# Mutational analysis of a nanobody against a YgjP-like metallopeptidase domain

Target sequence: MDSNPYAPQGLARFRHRAKHLVLSRLAHYNALYGFRWERVSIRDQRTRWGSCSSTGTLSFNWRIAVIPAELADYVIVHELCHLKHLDHSSDFWAMVERAIPHHRACRRALRQIDRLIASRV

Starting nanobody sequence: QVQLQESGGGSVQAGGSLKLSCAASGRTFSLLSVGWFRQAPGQDREFVATIAANGGTDYADSVKGRFTISRDNAKNTGYLQMNSLKPEDTAVYYCAALVPYPGGSSEENAYWGQGTQVTVSS

Computed backbone of the complex, before any changes:
């Protein structure tokens, strides 16, 4: 028997943990920005950590619940800042940097995780 | 790639304690969840405990309250403290570094150690 914590029954648990984490950290960081979002969604995608729609839906990969906390925070701040800037302009990055000065290192670490996921096919 | 080596196994009387270590090589250990699994002769490998990269823990019901999983990223090492050991805990214990992949079995999602024997006598 294979007791994988990422198996389908475990996935529901991690979706719940991810939503709780995201809501808590959004409230924390939004003290700096004062933005408003319409909805938070937890998703199971291989290629994205998060997204922000033009209608104010913030979406996050369930894996945010198991990666290092500072990487999770970076993803959360990244999508929060998309409520103001939908592109990746210098203004966008300046906004991210206000909360996450080391955001470049966070991006590099997330790419390492992406490569590990991809190598398991 | 991540290579894992377990240590700390051995024989102990029921009610005793052991602490297993899982030494990892590679620069990605801190990004992965660490798991402990065990396998008794003639049985399937079973989940024991996991600790995520952010410190979150999960335990099999059979070990809750008796076992504690931890990790030290600076030392690239995971740990399993096993207290109040029972003969039923006798198994080969495997450390795993778990990739957060959405599907598949533990074997598909993990880098595995070679295992360390734990024997609990009455």
């Amino acid at each position: 028997m294979d007791s994988n914590p990422y198996a389908p029954q475990g996935l529901a648990r991690f979706r719940h943990r991810a939503k709780h984490l995201v809501l808590s950290r959004l409230a924390h960081y939004n003290a700096l920005y004062g933005f408003r979002w319409e909805r938070v969604s937890i998703r199971d995608q291989r290629t994205r950590w998060g997204s922000c729609s033009s209608t104010g839906t913030l979406s996050f990969n369930w894996r945010i619940a198991v990666i290092p906390a500072e990487l999770a925070d970076y993803v959360i701040v990244h999508e929060l800042c998309h409520l103001k800037h939908l592109d990746h302009s210098s203004d966008f990055w300046a906004m991210v940097e206000r909360a996450i000065p080391h955001h470049r290192a966070c991006r590099r670490a997330l790419r390492q995780i992406d490569r590990l996921i991809a190598s398991r096919v | 790639q991540v290579q894992l080596q377990e240590s700390g196994g051995g024989s102990v009387q029921a009610g005793g304690s052991l602490k297993l270590s899982c030494a990892a090589s590679g620069r990605t250990f801190s990004l992965l969840s660490v798991g402990w699994f065990r396998q008794a002769p003639g049985q399937d490998r079973e989940f024991v405990a996991t600790i995520a990269a952010n410190g979150g823990t999960d335990y099999a019901d059979s070990v809750k309250g008796r076992f504690t999983i931890s990790r030290d990223n600076a030392k690239n090492t995971g740990y399993l403290q096993m207290n109040s050991l029972k003969p039923e805990d006798t198994a080969v214990y495997y450390c795993a570094a778990l990739v957060p992949y959405p599907g598949g079995s533990s074997e598909e999602n993990a880098y595995w150690g070679q295992g360390t024997q734990v024997t609990v006598s009455s």

The target is a YgjP-like metallopeptidase domain-containing protein from the Patescibacteria group. Each chain is numbered sequentially, without an antibody numbering scheme. All structures and binding effects described here are computed, and experiments might show otherwise.

The site combines the target's N-terminal loop (Ser3 to Tyr6), basic Arg13 and Arg17, a largely nonpolar stretch from Trp62 to Pro68, and a C-terminal helix bearing Ile113, Leu116, Ile117 and Arg120. Of the nanobody's three binding loops, CDR1 lies mainly against that helix, CDR2 meets the central stretch and the basic pair, and CDR3 spans from target Arg63 to Arg120. Each mutant is made from and compared with the reference, the best nanobody so far, initially the starting design.

## 1. Leucine 31 to valine and proline 100 to leucine

In CDR1, Leu31 rests against target Pro68, Gln112 and Ile113. In CDR3, Pro100 contacts target Val66 and Arg63, with a backbone hydrogen bond to the latter. The pair of mutations is predicted to diminish binding sharply, leaving no reliable pose. Valine's shorter reach or the loss of proline's rigidity could be responsible.

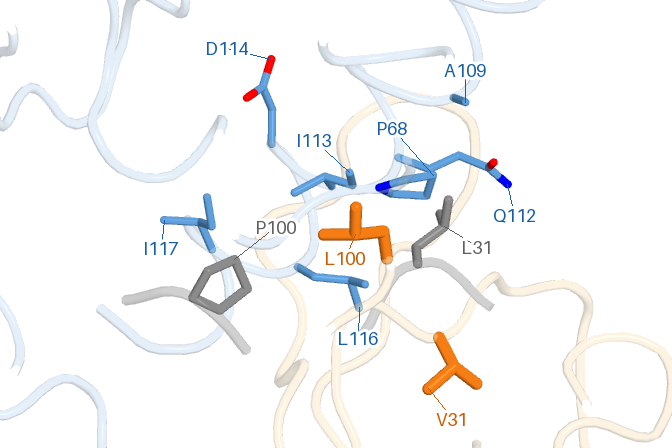
Leucine 31 to valine and proline 100 to leucine, overlaid on the reference pose near target Pro68, Ile113 and Leu116, with old side chains gray, new ones orange and target residues blue. Only one of the repeated predictions is pictured each time, with dashes for its possible hydrogen bonds; the discussion ignores those that don't recur across predictions.

## 2. Asparagine 54 to lysine and tyrosine 101 to valine

Binder Asn54 hydrogen-bonds to the target backbone at Ala65 and touches Pro68, while binder Tyr101 hydrogen-bonds to target Arg46 and touches Ile117. Predicted binding is greatly diminished, and the nanobody cannot be placed with confidence. Lysine may suit the short backbone contact poorly, and valine may be too small to replace the ring.

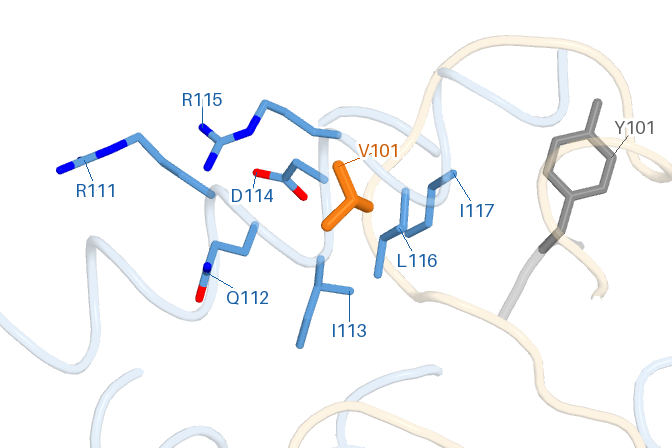
Tyrosine 101 to valine, overlaid on the reference pose, with target Arg111 through Ile117.

## 3. Serine 33 to leucine and asparagine 54 to isoleucine

Both original residues form hydrogen bonds, Ser33 with target Tyr6 and Asn54 with target Ala65. Replacing them is predicted to diminish binding severely. No dependable pose emerges, plausibly because hydrocarbon side chains can supply neither bond.

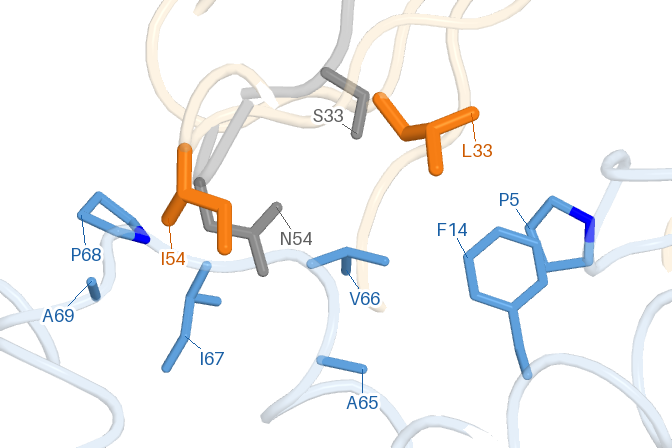
Serine 33 to leucine and asparagine 54 to isoleucine, with target Pro5, Phe14 and Ala65 through Ala69.

## 4. Alanine 53 to glycine and alanine 110 to glutamate

Binder Ala53 shares a backbone-to-backbone hydrogen bond with target Val66 and sits against Ile67 and Pro68. The backbone of binder Ala110 bonds to target Arg120. This mutant shows strongly diminished predicted binding.

Both bonds survive, and Glu110 adds a hydrogen bond to target Asn4, but Gly53 loses the contacts with Ile67 and Pro68. The missing methyl group is a likely cost, although the glutamate may also contribute.

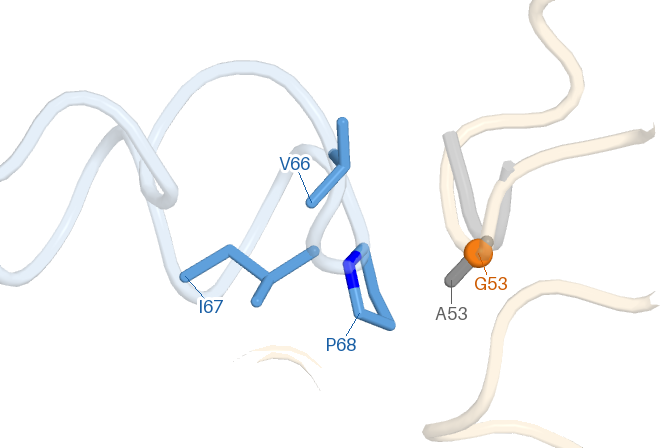
Alanine 53 to glycine beside target Val66, Ile67 and Pro68.

## 5. Leucine 31 to glutamine and tyrosine 111 to valine

Binder Leu31 occupies the patch around target Pro68 and Ile113, whereas binder Tyr111 only grazes target Leu116, Ser119 and Arg120. Together the mutations are predicted to diminish binding greatly, and the pose becomes uncertain. A polar amide may be a poor substitute for leucine on this mostly nonpolar surface.

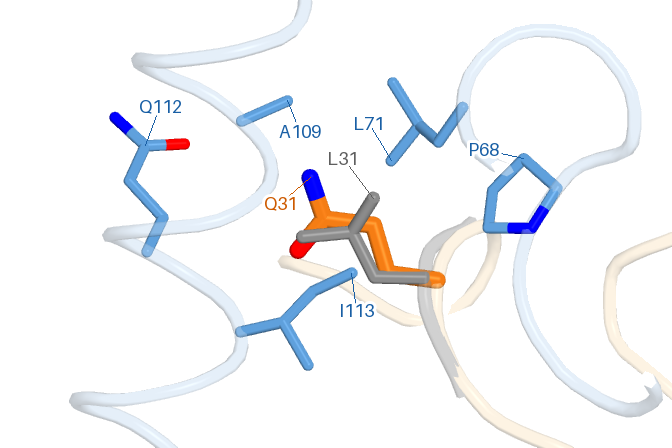
Leucine 31 to glutamine among target Pro68, Leu71, Ala109, Gln112 and Ile113.

## 6. Threonine 50 to aspartate and serine 106 to threonine

Binder Thr50 lies against target Pro5, and binder Ser106 brushes target Asn4. Modelled binding is much diminished.

Asp50 forms a salt bridge with target Arg17 and Thr106 meets target Trp62, but the nanobody shifts, losing contacts with target Ser3, Arg46 and Arg63 made by its Phe47, Tyr101 and Pro102. The new charge pair may pull the binder out of a better overall fit.

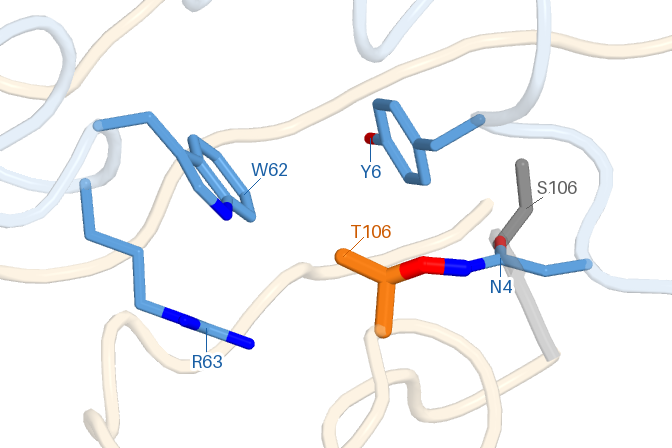
Serine 106 to threonine, with the reference binder overlaid on the mutant pose, near target Asn4, Tyr6, Trp62 and Arg63.

## 7. Leucine 31 to methionine and alanine 53 to tryptophan

Binder Leu31 and Ala53 both touch target Pro68. These substitutions are predicted to diminish binding drastically, with no trustworthy placement of the nanobody. Because position 53 lies close enough to bond with the target backbone, there is probably little room for an indole ring.

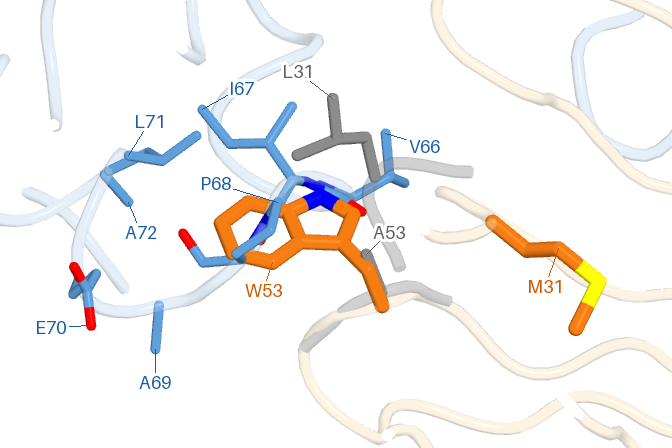
Leucine 31 to methionine and alanine 53 to tryptophan, overlaid on the reference pose, with target Val66 through Ala72.

## 8. Threonine 28 to leucine and threonine 50 to glutamate

Binder Thr28 contacts target Leu116, and Thr50 contacts target Pro5. The combination is predicted to diminish binding, though less severely than the preceding mutations.

Leu28 adds target Gln112, and the CDR3 backbone gains hydrogen bonds to target Asn4. However, Glu50 leaves Pro5 and only skims target Tyr6, while binder Asp58 loses its salt bridge to target Arg17. Contacts with target Ser3 and Arg46 also disappear. Both acidic replacements thus suggest that position 50 is better left neutral.

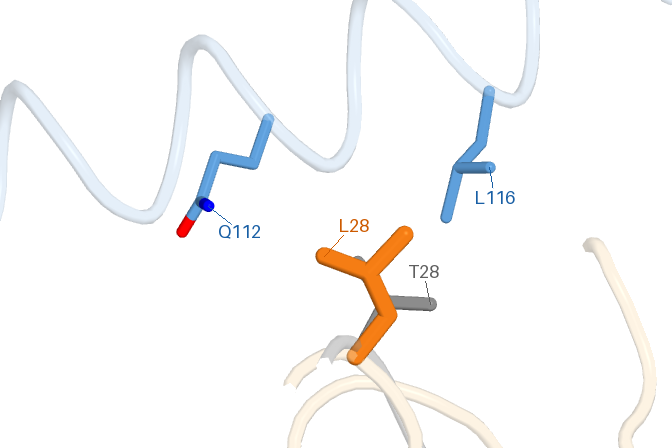
Threonine 28 to leucine beside target Gln112 and Leu116.

## 9. Leucine 31 to arginine and aspartate 58 to asparagine

Binder Leu31 sits against target Pro68 and Ile113, and Asp58 forms salt bridges with target Arg13 and Arg17. Here predicted binding diminishes steeply.

The nanobody adopts another pose, in which Arg31 has no stable partner and Asn58 hydrogen-bonds to the backbone of target Phe35 and Trp37. Removing a nonpolar anchor and a complementary charge together probably leaves too little to hold the original orientation.

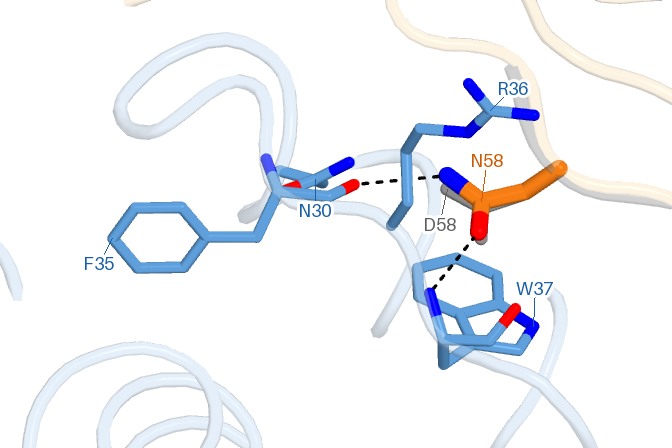
Aspartate 58 to asparagine, with the reference binder overlaid on the mutant pose, near target Phe35, Arg36 and Trp37.

## 10. Asparagine 54 to alanine and asparagine 109 to glycine

Binder Asn54 bonds to the backbone of target Ala65, while Asn109 makes only glancing contact with target Arg120. Trimming both side chains is predicted to diminish binding greatly, and no clear pose is found. Alanine cannot reproduce the amide's hydrogen bond, and glycine may loosen CDR3.

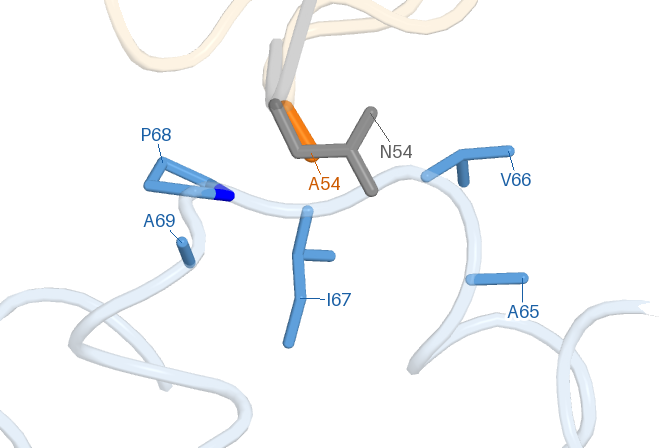
Asparagine 54 to alanine, overlaid on the reference pose, with target Ala65 through Ala69.

## 11. Serine 30 to aspartate and valine 99 to tyrosine

Binder Ser30 scarcely reaches target Pro68, whereas Val99 nestles against target Leu116, Ile117 and Arg120. Computed binding is sharply diminished, and the arrangement of the complex is unresolved. Tyrosine may be too bulky for the space against the helix, though an effect of the added charge cannot be excluded.

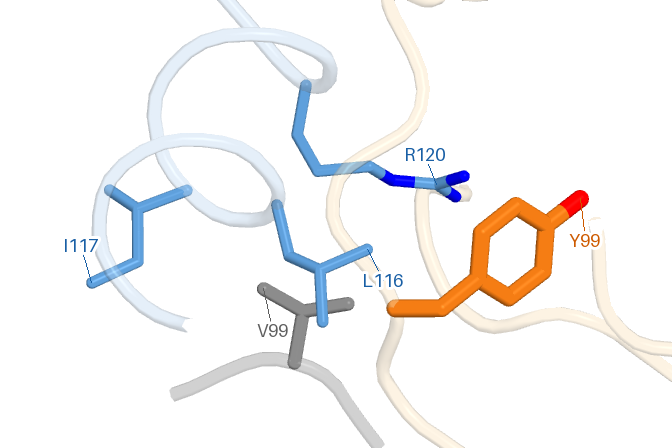
Valine 99 to tyrosine, overlaid on the reference pose, with target Leu116, Ile117 and Arg120.

## 12. Leucine 32 to histidine and serine 106 to arginine

Binder Leu32 leans on target Leu116, and Ser106 lightly touches target Asn4. The mutations are predicted to diminish binding heavily, without yielding a credible pose. Histidine may weaken the nonpolar contact, and arginine may fit poorly beside the target's N-terminal loop.

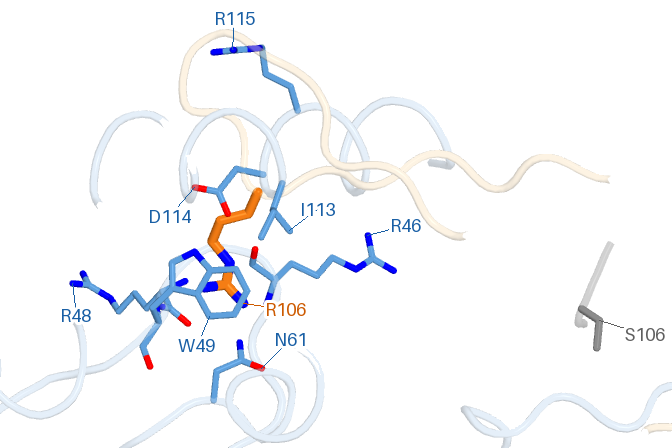
Serine 106 to arginine, overlaid on the reference pose, with target residues including Arg46, Arg48, Trp49 and Asp114.

## 13. Serine 106 to isoleucine and glutamate 108 to arginine

Binder Ser106 has only marginal contact with target Asn4, and Glu108 hydrogen-bonds through its backbone to target Arg120. This pair is predicted to boost binding, and both mutations enter the new reference.

Ile106 now packs against Asn4 and Arg108 keeps the backbone bond, although binder Pro102 loses contact with target Arg63. The larger nonpolar side chain plausibly fills space beside the N-terminal loop. The contacts reveal no benefit from the charge reversal at 108, but neither mutation is tested alone.

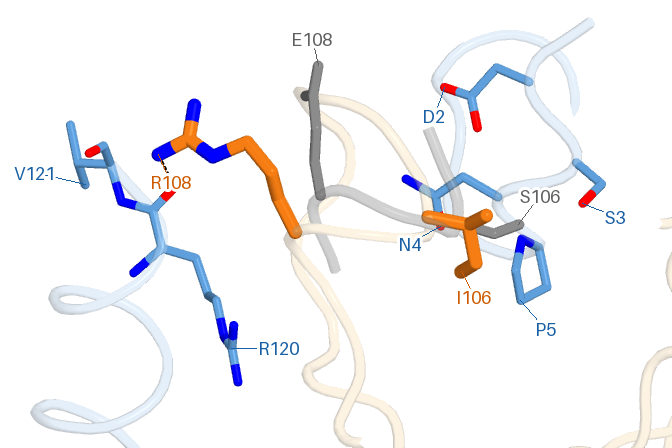
Serine 106 to isoleucine and glutamate 108 to arginine, with target Asp2 through Pro5, Arg120 and Val121.

## 14. Leucine 31 to threonine and glycine 103 to leucine

In the new reference, Leu31 contacts target Gln112 and Ile113, and Gly103 just grazes target Asn4. Predicted binding is greatly diminished, with no well-defined pose. Threonine offers less nonpolar surface than leucine, and replacing glycine may restrict a backbone shape that CDR3 needs.

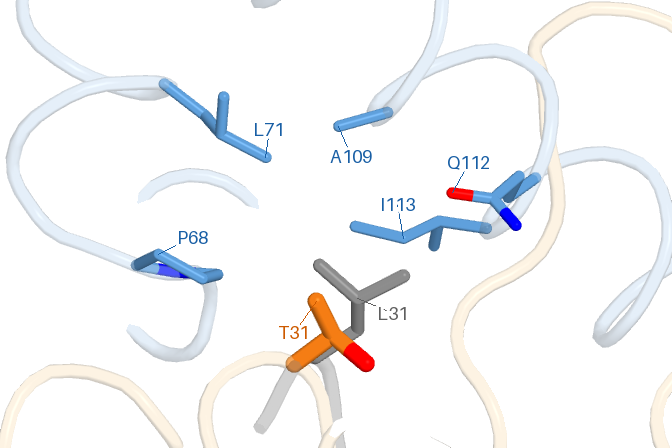
Leucine 31 to threonine, overlaid on the reference pose, near target Pro68, Gln112 and Ile113.

## 15. Valine 99 to isoleucine and tyrosine 101 to leucine

Binder Val99 touches target Leu116, Ile117 and Arg120, while Tyr101 in this reference makes a backbone hydrogen bond to target Asn4. The result is a predicted boost in binding, so both mutations join those at 106 and 108 in the reference.

Ile99 retains valine's partners. Leu101 keeps the backbone bond and adds packing against target Ile117, Arg120 and Val121. Elsewhere, binder Leu31 regains target Pro68, and Asn54 loses a contact with target Ala69. Together the two aliphatic side chains probably cover the end of the helix more fully.

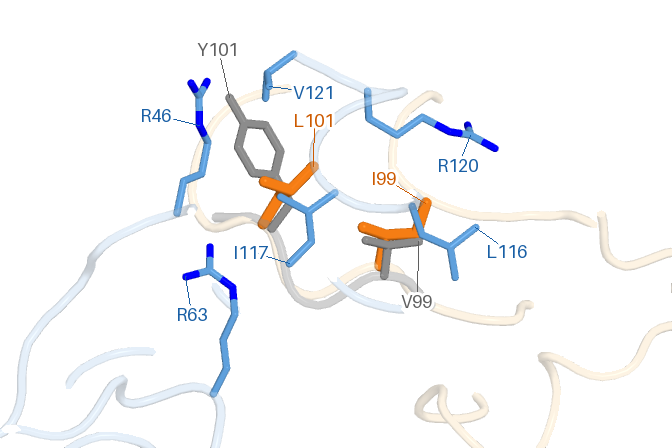
Valine 99 to isoleucine and tyrosine 101 to leucine, near target Leu116, Ile117, Arg120 and Val121.

## 16. Asparagine 54 to leucine and leucine 98 to methionine

Binder Asn54 still bonds to the backbone of target Ala65, and Leu98 only skims target Pro5 and Tyr6. Mutating both is predicted to diminish binding strongly.

Leu54 touches target Ala65, Ile67, Pro68 and Ala69, and Met98 meets target Tyr6, but the hydrogen bond is gone and the pose shifts. Extra nonpolar contact apparently fails to replace a directional bond that may help position CDR2.

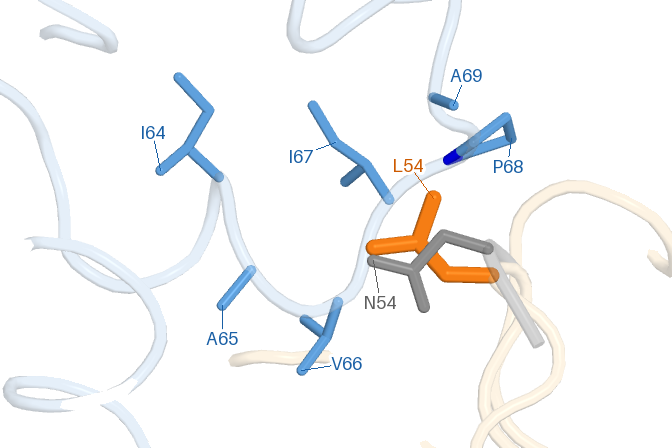
Asparagine 54 to leucine beside target Ile64 through Ala69.

## 17. Alanine 52 to phenylalanine and proline 100 to isoleucine

Binder Ala52 touches target Val66. Pro100 lies against target Tyr6, Trp62 and Arg63 and bonds to Arg63 through its backbone. In the prediction, binding diminishes greatly.

Phe52 adds target Pro5 and Phe14, while Ile100 exchanges target Trp62 for Val66 and keeps the backbone bond. Despite some gains elsewhere, binder Leu31 loses target Pro68, Asp58 stops packing against target Arg13, and Leu101 loses its bond to target Asn4. The added bulk or the loss of proline may unsettle the surrounding fit.

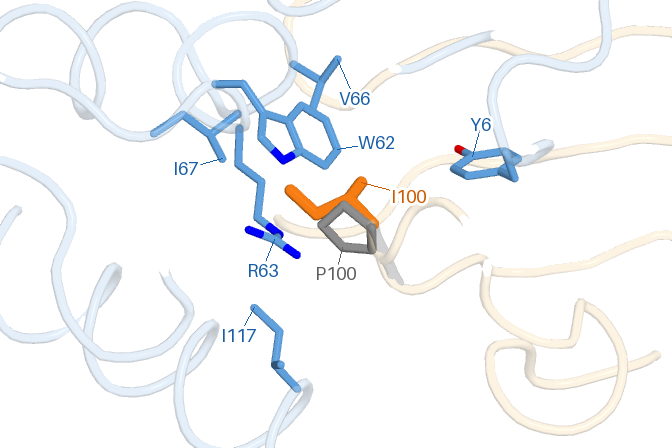
Proline 100 to isoleucine among target Tyr6, Trp62, Arg63 and Val66.

## The resulting design and the target's preferences

Mutant 15 is the best design overall. Its four CDR3 substitutions, Ile99, Leu101, Ile106 and Arg108, are together predicted to boost binding greatly over the start, and its interface is modelled with confidence.

Final nanobody sequence: QVQLQESGGGSVQAGGSLKLSCAASGRTFSLLSVGWFRQAPGQDREFVATIAANGGTDYADSVKGRFTISRDNAKNTGYLQMNSLKPEDTAVYYCAALIPLPGGSIERNAYWGQGTQVTVSS

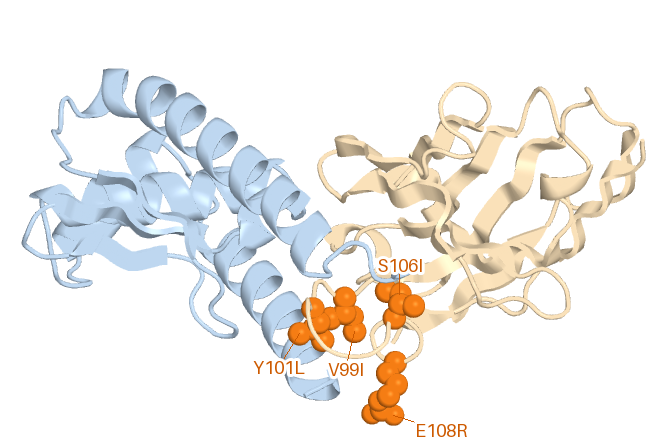
The whole final complex, with the target pale blue, the binder pale orange and side chains that differ from the start as orange spheres.

Because every mutant carries two mutations, preferences at single positions remain inferences. In CDR3, the predictions favor medium-sized aliphatic side chains: Ile99 and Leu101 against the target's C-terminal residues, and Ile106 against its N-terminal loop. They also favor retaining binder Pro100 against target Trp62 and Arg63. Arginine is accommodated at 108, which holds target Arg120 through the backbone.

In CDR1 and CDR2, the predictions favor the original chemistry: leucines at 31 and 32 for nonpolar packing, small alanines at 52 and 53 against target Val66 to Pro68, and neutral Thr50 against target Pro5. Binder Ser33 and Asn54 supply hydrogen bonds, and Asp58 pairs with target Arg13 and Arg17.

The predictions disfavor aromatic bulk at binder positions 52, 53 and 99, acids at 50, and every replacement tried for Leu31, Asn54 or Pro100. Added contacts appear to help only when the established pose and its main anchors are preserved.